# Designing a minibinder against ribosomal-protein-alanine N-acetyltransferase

The target was ribosomal-protein-alanine N-acetyltransferase from *Insolitispirillum peregrinum*.

Target sequence: MAGNFVPMSPMTDADQTPDQTIATTAHAPLLAAIHGEAFADPWDSAAFVALLNDPTNSALLFAQDGEPVGFILCRLVLDEAEIITIATRPCCQRQGWGRRMITSMTASLRAGGAATLFLEVADDNSAAQALYEQGGFQTVGRRKGYYPPHHAGERARDALVMSLAL

Starting binder: MKVLDELELIGNPGLTKIEIWQDDDGRLYLVYEYNGRRYVRRYDPEDEEANMESVRDLPEKDYRNIRRYLFRFKNRRR

Computed backbone of the complex, before any changes:
């Protein structure tokens, strides 16, 4: 009666390219959940609804094998864009997703008329700085005391402002 | 008076520093360093047009740097 069912080439073609989706307010709970996994002081779903309702903001959501991986949320005003937040789920970190998400968003921003993309990174996060420099980002500023210290009694940490010509 | 926020621009001719200051009465000021001179403007977080008008005579690149800075300062808490 019931036959042995074997899907044709079940895993190879579907797994070659990660999925990306333009995030909408319907995704806000998912973005908040991912943000909550990645950050100690996360934003809630209502904050993401407000961000996604702003027409200058855009977000791309990434998944692999149907499982959410992360997202990047940017703002574009005239020809200047900035990363508002970028988050990768802890289970997916250190697998090149940050670079993939920036690369995909850069293509979207360039098509939207962006000439420059800005981001901010802690000045003691040398791994992230090296990654952004490999992607062509250059340091253009420093914000004093932008991040809280790692340990009580230490100085607040500076942020580097980096930019990429698109 | 105290400094609430500060951005140093690296490698930029003309505009080299932007700050937000607060006096003892809670009033806010946009303070910037341009060509080695310090300038002070009232800053009203609810009136972006007035803030940007106060610096309209700066070169376009420096004007854009101040606009982006003020936007980030105002929206840092989202």
């Amino acid at each position: 009666m019931a036959g042995n069912f074997v899907p044709m080439s079940p895993m190879t073609d579907a797994d070659q390219t990660p999925d990306q989706t333009i995030a909408t307010t319907a995704h806000a709970p998912l973005l908040a959940a991912i943000h909550g996994e990645a950050f100690a002081d996360p934003w809630d779903s209502a904050a993401f609804v407000a961000l996604l309702n702003d027409p200058t903001n855009s977000a791309l959501l990434f998944a692999q094998d149907g499982e959410p991986v992360g997202f990047i949320l940017c703002r574009l005003v005239l020809d200047e864009a900035e990363i508002i937040t970028i988050a990768t789920r802890p289970c997916c970190q250190r697998q090149g997703w940050g670079r993939r998400m920036i690369t995909s968003m850069t293509a979207s921003l360039r098509a939207g008329g962006a000439a420059t993309l800005f981001l901010e990174v802690a000045d003691d996060n040398s791994a992230a700085q090296a990654l952004y420099e490999q992607g062509g980002f250059q340091t253009v500023g420093r914000r004093k005391g932008y991040y809280p210290p790692h340990h009580a009694g230490e100085r607040a940490r500076d942020a580097l402002v980096m930019s990429l010509a698109l | 008076m105290k400094v609430l926020d500060e951005l140093e621009l690296i490698g930029n001719p003309g505009l080299t520093k932007i700050e937000i200051w607060q006096d003892d009465d809670g009033r806010l000021y946009l303070v910037y360093e341009y060509n080695g001179r310090r300038y002070v403007r009232r800053y009203d977080p609810e009136d972006e047009e007035a803030n940007m008008e106060s610096v309209r005579d700066l070169p376009e690149k420096d004007y854009r740097n101040i606009r982006r800075y003020l936007f980030r300062f105002k929206n840092r808490r989202r």

All structures and binding effects described here came from computation, and none was measured.

## 1. E19Q

E19Q left predicted affinity about the same as that of the starting binder, which remained the reference (the best design so far). Position 19, in the binder's second strand, made no lasting contact with the target as either glutamate or glutamine. Elsewhere, binder E6 gained a salt bridge to target K144, without evident benefit.

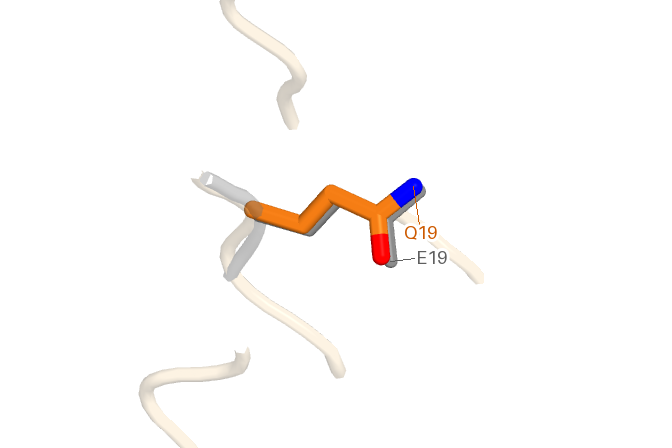
E19Q, with no target residue near enough to draw; close-ups show the old side chain in gray, the new one in orange and target residues in blue. Throughout, dashed lines are the polar contacts of just the one model drawn; the text follows the consensus of the predictions, so the two can differ.

## 2. I10N

With I10N, predicted affinity fell, and the substitution was dropped. I10, in a loop after the binder's first strand, formed a backbone hydrogen bond with target V140 and lay against V140 and G141. Asparagine kept the bond and the V140 contact but lost G141. A polar amide probably covered this patch less well than a branched hydrocarbon.

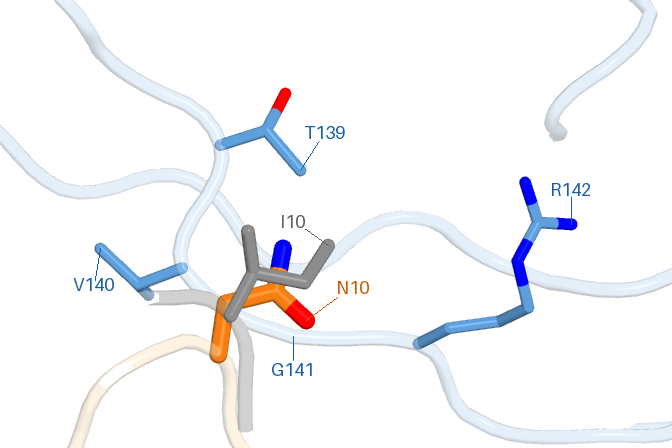
I10N beside target T139, V140, G141 and R142.

## 3. I10Q/R78M

Predicted affinity fell with I10Q/R78M, so the reference stood. Glutamine, though longer than asparagine, also lost target G141 while keeping its hold on V140. At the binder's C-terminus, methionine gave up the arginine's faint contact with target W43. The two effects could not be separated, but the resemblance to step 2 suggested that position 10 preferred a nonpolar side chain.

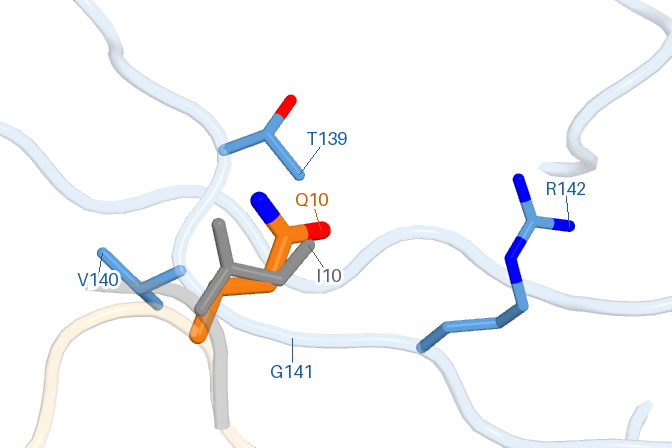
I10Q beside target T139, V140, G141 and R142.

## 4. L7Y/R72S

L7Y/R72S raised predicted affinity and became the reference. In the first strand, L7 had rested along target G141, R142 and R143; the larger tyrosine kept those contacts and also reached V161. In the second helix, R72 had formed salt bridges with target E82 and E120, which serine exchanged for hydrogen bonds to R143 and Y146. Burying a charge costs favorable interactions with water, so a small polar group may have suited this spot better. This step alone could not apportion the credit.

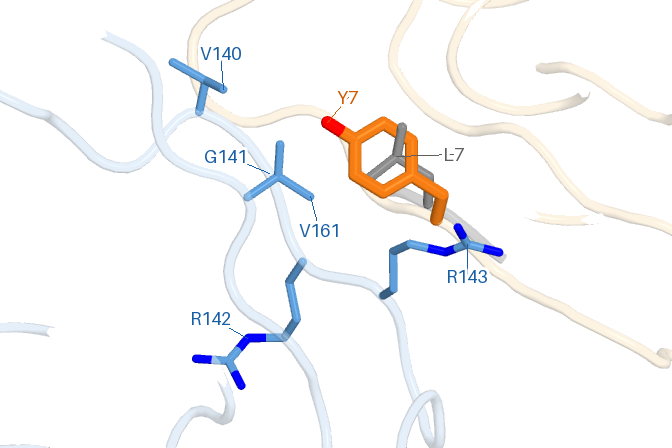
L7Y among target V140, G141, R142, R143 and V161.

## 5. E6R/E8L

E6R/E8L lowered predicted affinity and was discarded. Both positions in the first strand kept their backbone hydrogen bonds, 6 with target K144 and 8 with target R142, and leucine even added a contact with K144. The contacts therefore did not explain the fall. Charge might have: the pair removed two acidic groups and added a basic one beside a positively charged stretch of the target.

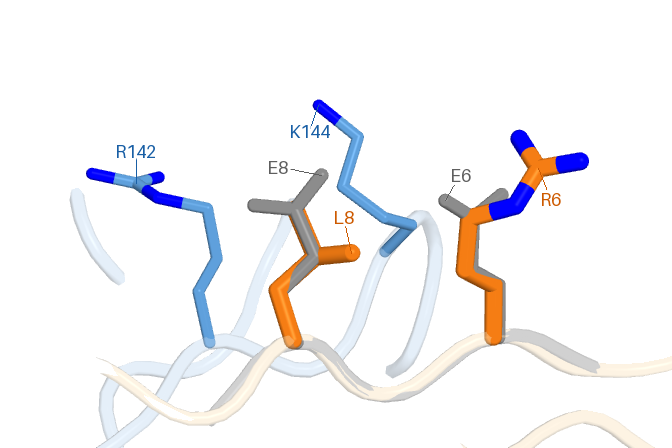
E6R/E8L beside target R142 and K144.

## 6. N75L

Predicted affinity rose with N75L, which was carried forward. The asparagine, in the second helix, had found no stable partner, whereas leucine settled against target W43 and I84. Binder F71 also gained contact with I84. Leucine suits both helices and nonpolar surfaces, and the likely benefit was the burial of a hydrophobic patch that asparagine had left unused.

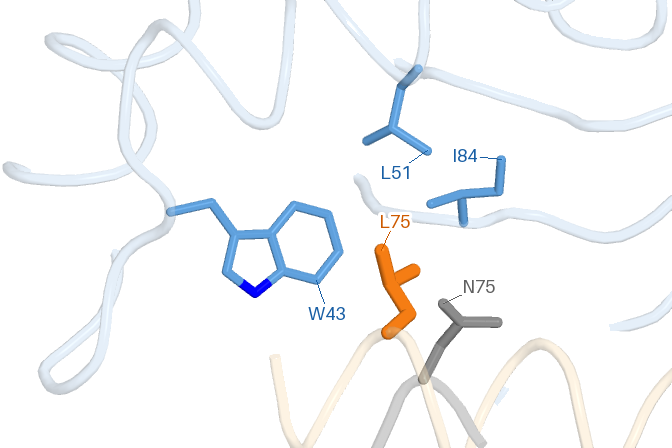
N75L near target W43, L51 and I84.

## 7. R67Y

R67Y made no real difference to predicted affinity and was not kept. The arginine, in the second helix, had only grazed target V77 and L78. Tyrosine sat more firmly against V77, but binder R78 lost a contact with target W43. The gain and the loss may have offset each other.

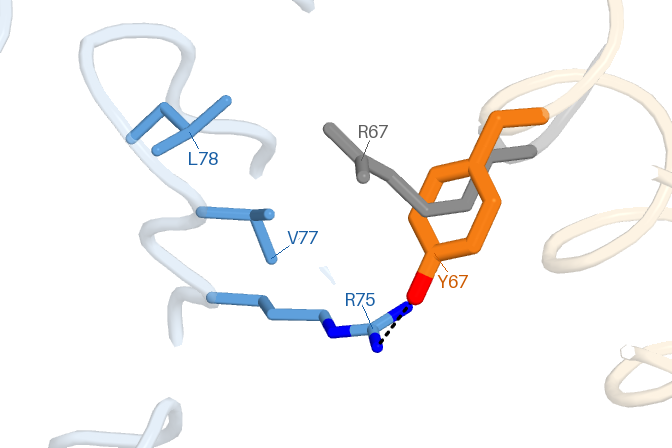
R67Y near target R75, V77 and L78.

## 8. Y69F/R76H

Y69F/R76H brought a rise in predicted affinity, and both substitutions in the second helix entered the reference. Phenylalanine preserved the tyrosine's contact with target R143 and added a backbone hydrogen bond to that residue. Histidine stayed against target Y146, as the arginine had, and also hydrogen-bonded to it, something its ring nitrogens are well suited to do. Either new bond could have contributed.

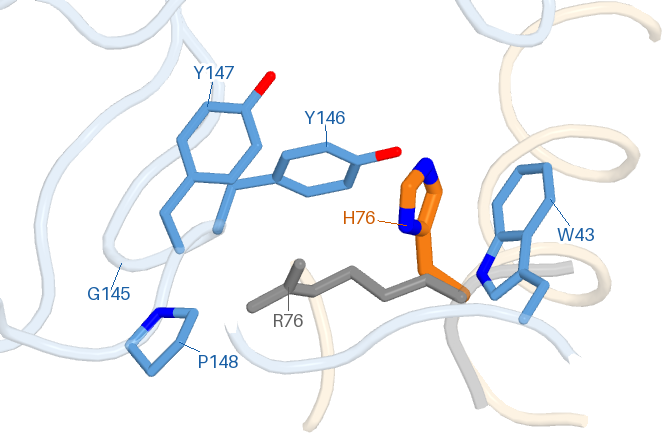
R76H near target W43, Y146, Y147 and P148.

## 9. R56S

Predicted affinity held level with R56S, and the reference was unchanged. Neither arginine nor serine at this binder loop position engaged the target consistently. As in step 1, removing a charge away from the interface mattered little.

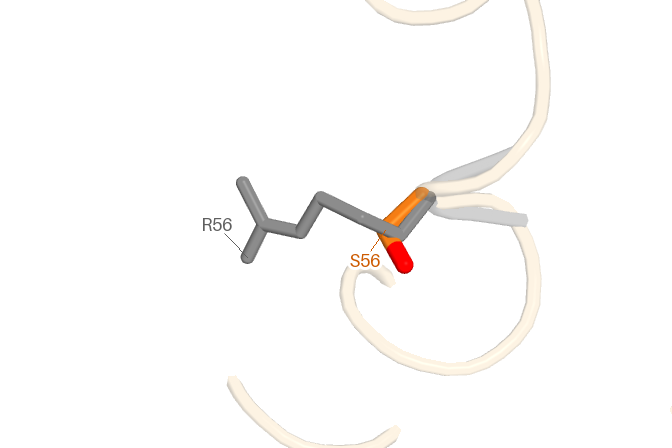
R56S, with no target residue close enough to be shown.

## 10. R64G

R64G raised predicted affinity and was adopted. The arginine, in the second helix, had formed salt bridges with target D79 and E80, while glycine merely brushed E80. Binder R67, however, now rested against target V77. Removing the long side chain may have let the helix seat better, although the contacts did not settle the cause. Salt bridges in a model need not be a net benefit.

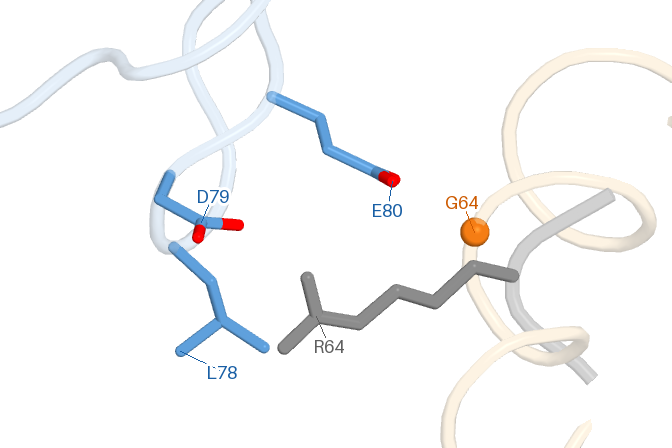
R64G beside target L78, D79 and E80.

## 11. E6Q/S72G

Predicted affinity fell sharply with E6Q/S72G, and the pair was rejected. Glutamine retained the backbone hydrogen bond and side-by-side contact with target K144, though without the negative charge. Glycine lost the serine's hydrogen bond to target R143 and only skimmed E82. The binder also shifted on the target: its R67, R68 and F71 lost contact with target V77, E82 and R75, respectively. Losing the serine may have loosened the helix, but a contribution from E6Q could not be excluded.

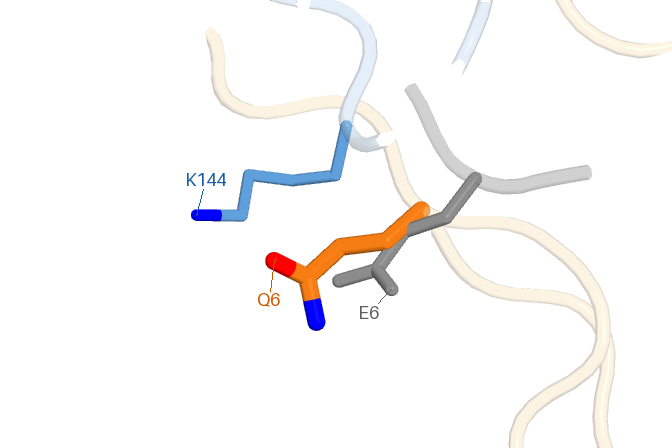
E6Q beside target K144.

## 12. D5Y/R67G

D5Y/R67G caused a large fall in predicted affinity and was set aside. D5, in the first strand, had formed a salt bridge with target R143, and tyrosine found no steady contact in its place. Glycine at 67 gave up target V77, retaining just a marginal approach to R75. Both strand and helix thus lost an interaction, and a second glycine close to binder G64 may also have weakened the helix.

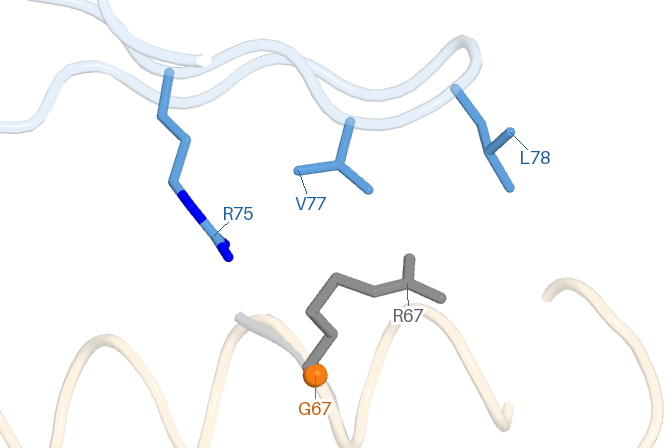
R67G near target R75, V77 and L78.

## 13. F69E

With F69E, predicted affinity was essentially unchanged, so the reference kept phenylalanine. Glutamate stayed against target R143 and formed a salt bridge with it, but the backbone hydrogen bond disappeared. Binder D5 also lost its salt bridge to R143, and binder S72 its hydrogen bond. The arginine seemed to have traded partners, leaving no net gain.

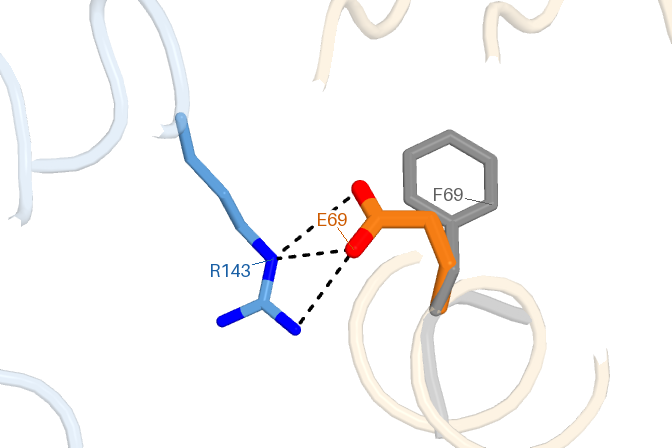
F69E beside target R143.

## 14. Y7L

Restoring leucine with Y7L left predicted affinity much as it was, and tyrosine stayed in the reference. Leucine still covered target G141, R142 and R143, losing only V161. That extra reach apparently added little. This suggested that R72S had supplied most of the gain in step 4, although the rest of the binder had since changed.

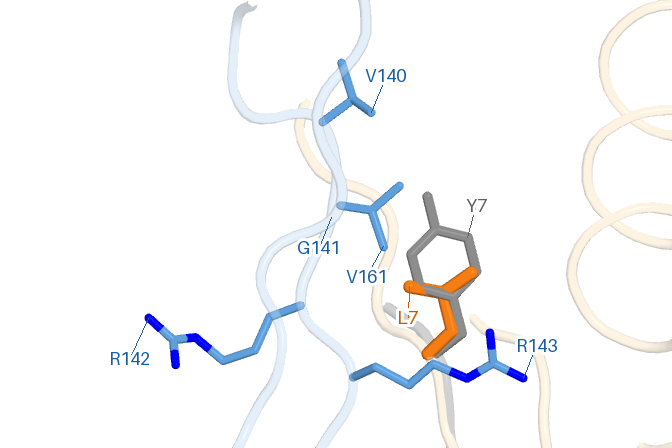
Y7L among target V140, G141, R142, R143 and V161.

## 15. E6L/R67H

Predicted affinity fell with E6L/R67H, and neither substitution was retained. Leucine preserved the interactions with target K144, and histidine the contact with target V77, while binder F71 lost touch with target E82. These small changes explained little. Every variant that replaced E6 had fared worse, consistent with a useful negative charge near K144, but each had carried a second substitution.

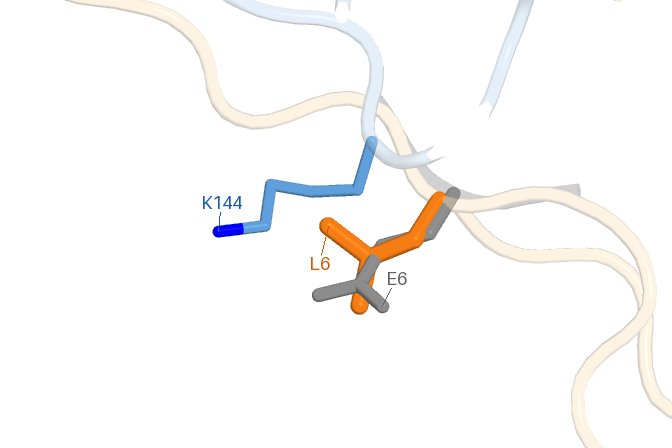
E6L beside target K144.

## What the predictions favored

The best design was the reference from step 10, carrying L7Y/R64G/Y69F/R72S/N75L/R76H. Its predicted affinity was far above that of the starting binder, and its interface was modelled with confidence.

Final binder: MKVLDEYELIGNPGLTKIEIWQDDDGRLYLVYEYNGRRYVRRYDPEDEEANMESVRDLPEKDYGNIRRFLFSFKLHRR

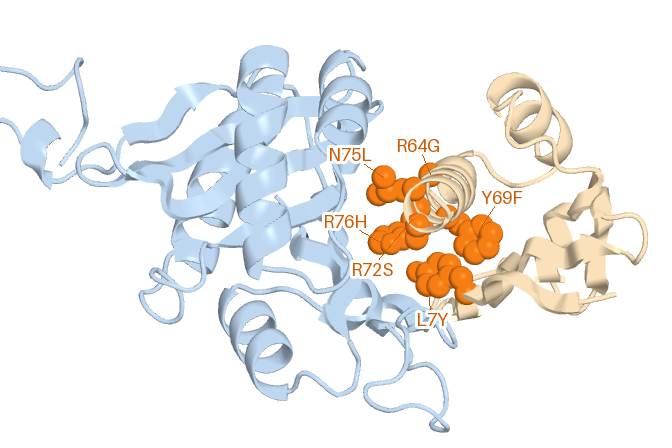
The whole final complex, with the target in pale blue, the binder in pale orange and side chains that differ from the start as orange spheres.

The predictions favored a binder strand paired with target V140 to K144 through backbone hydrogen bonds from positions 6, 8 and 10. Position 10 did best with nonpolar isoleucine, and position 7 accepted leucine or tyrosine. Acidic residues at 5, 6 and 8 appeared to suit the basic target stretch, although none was tested alone.

The second helix supplied the rest of the interface. The clearest gains came from hydrophobic leucine at 75, which ended up against target W43 and L51, and from replacing arginine with glycine at 64. Small, polar S72 at target R143 and hydrogen-bonding H76 at target Y146 were favored as members of pairs. Position 67 accepted arginine or tyrosine near target V77, and 69 accepted phenylalanine or glutamate at target R143. Binder R68, bridging to target E80, and F71, against target R75, E82 and I84, were never varied.

The predictions argued against amides at 10 and, less certainly, against removing the strand's negative charges or placing glycine at 67 or 72. They also gave no reason to keep or add a salt bridge for its own sake.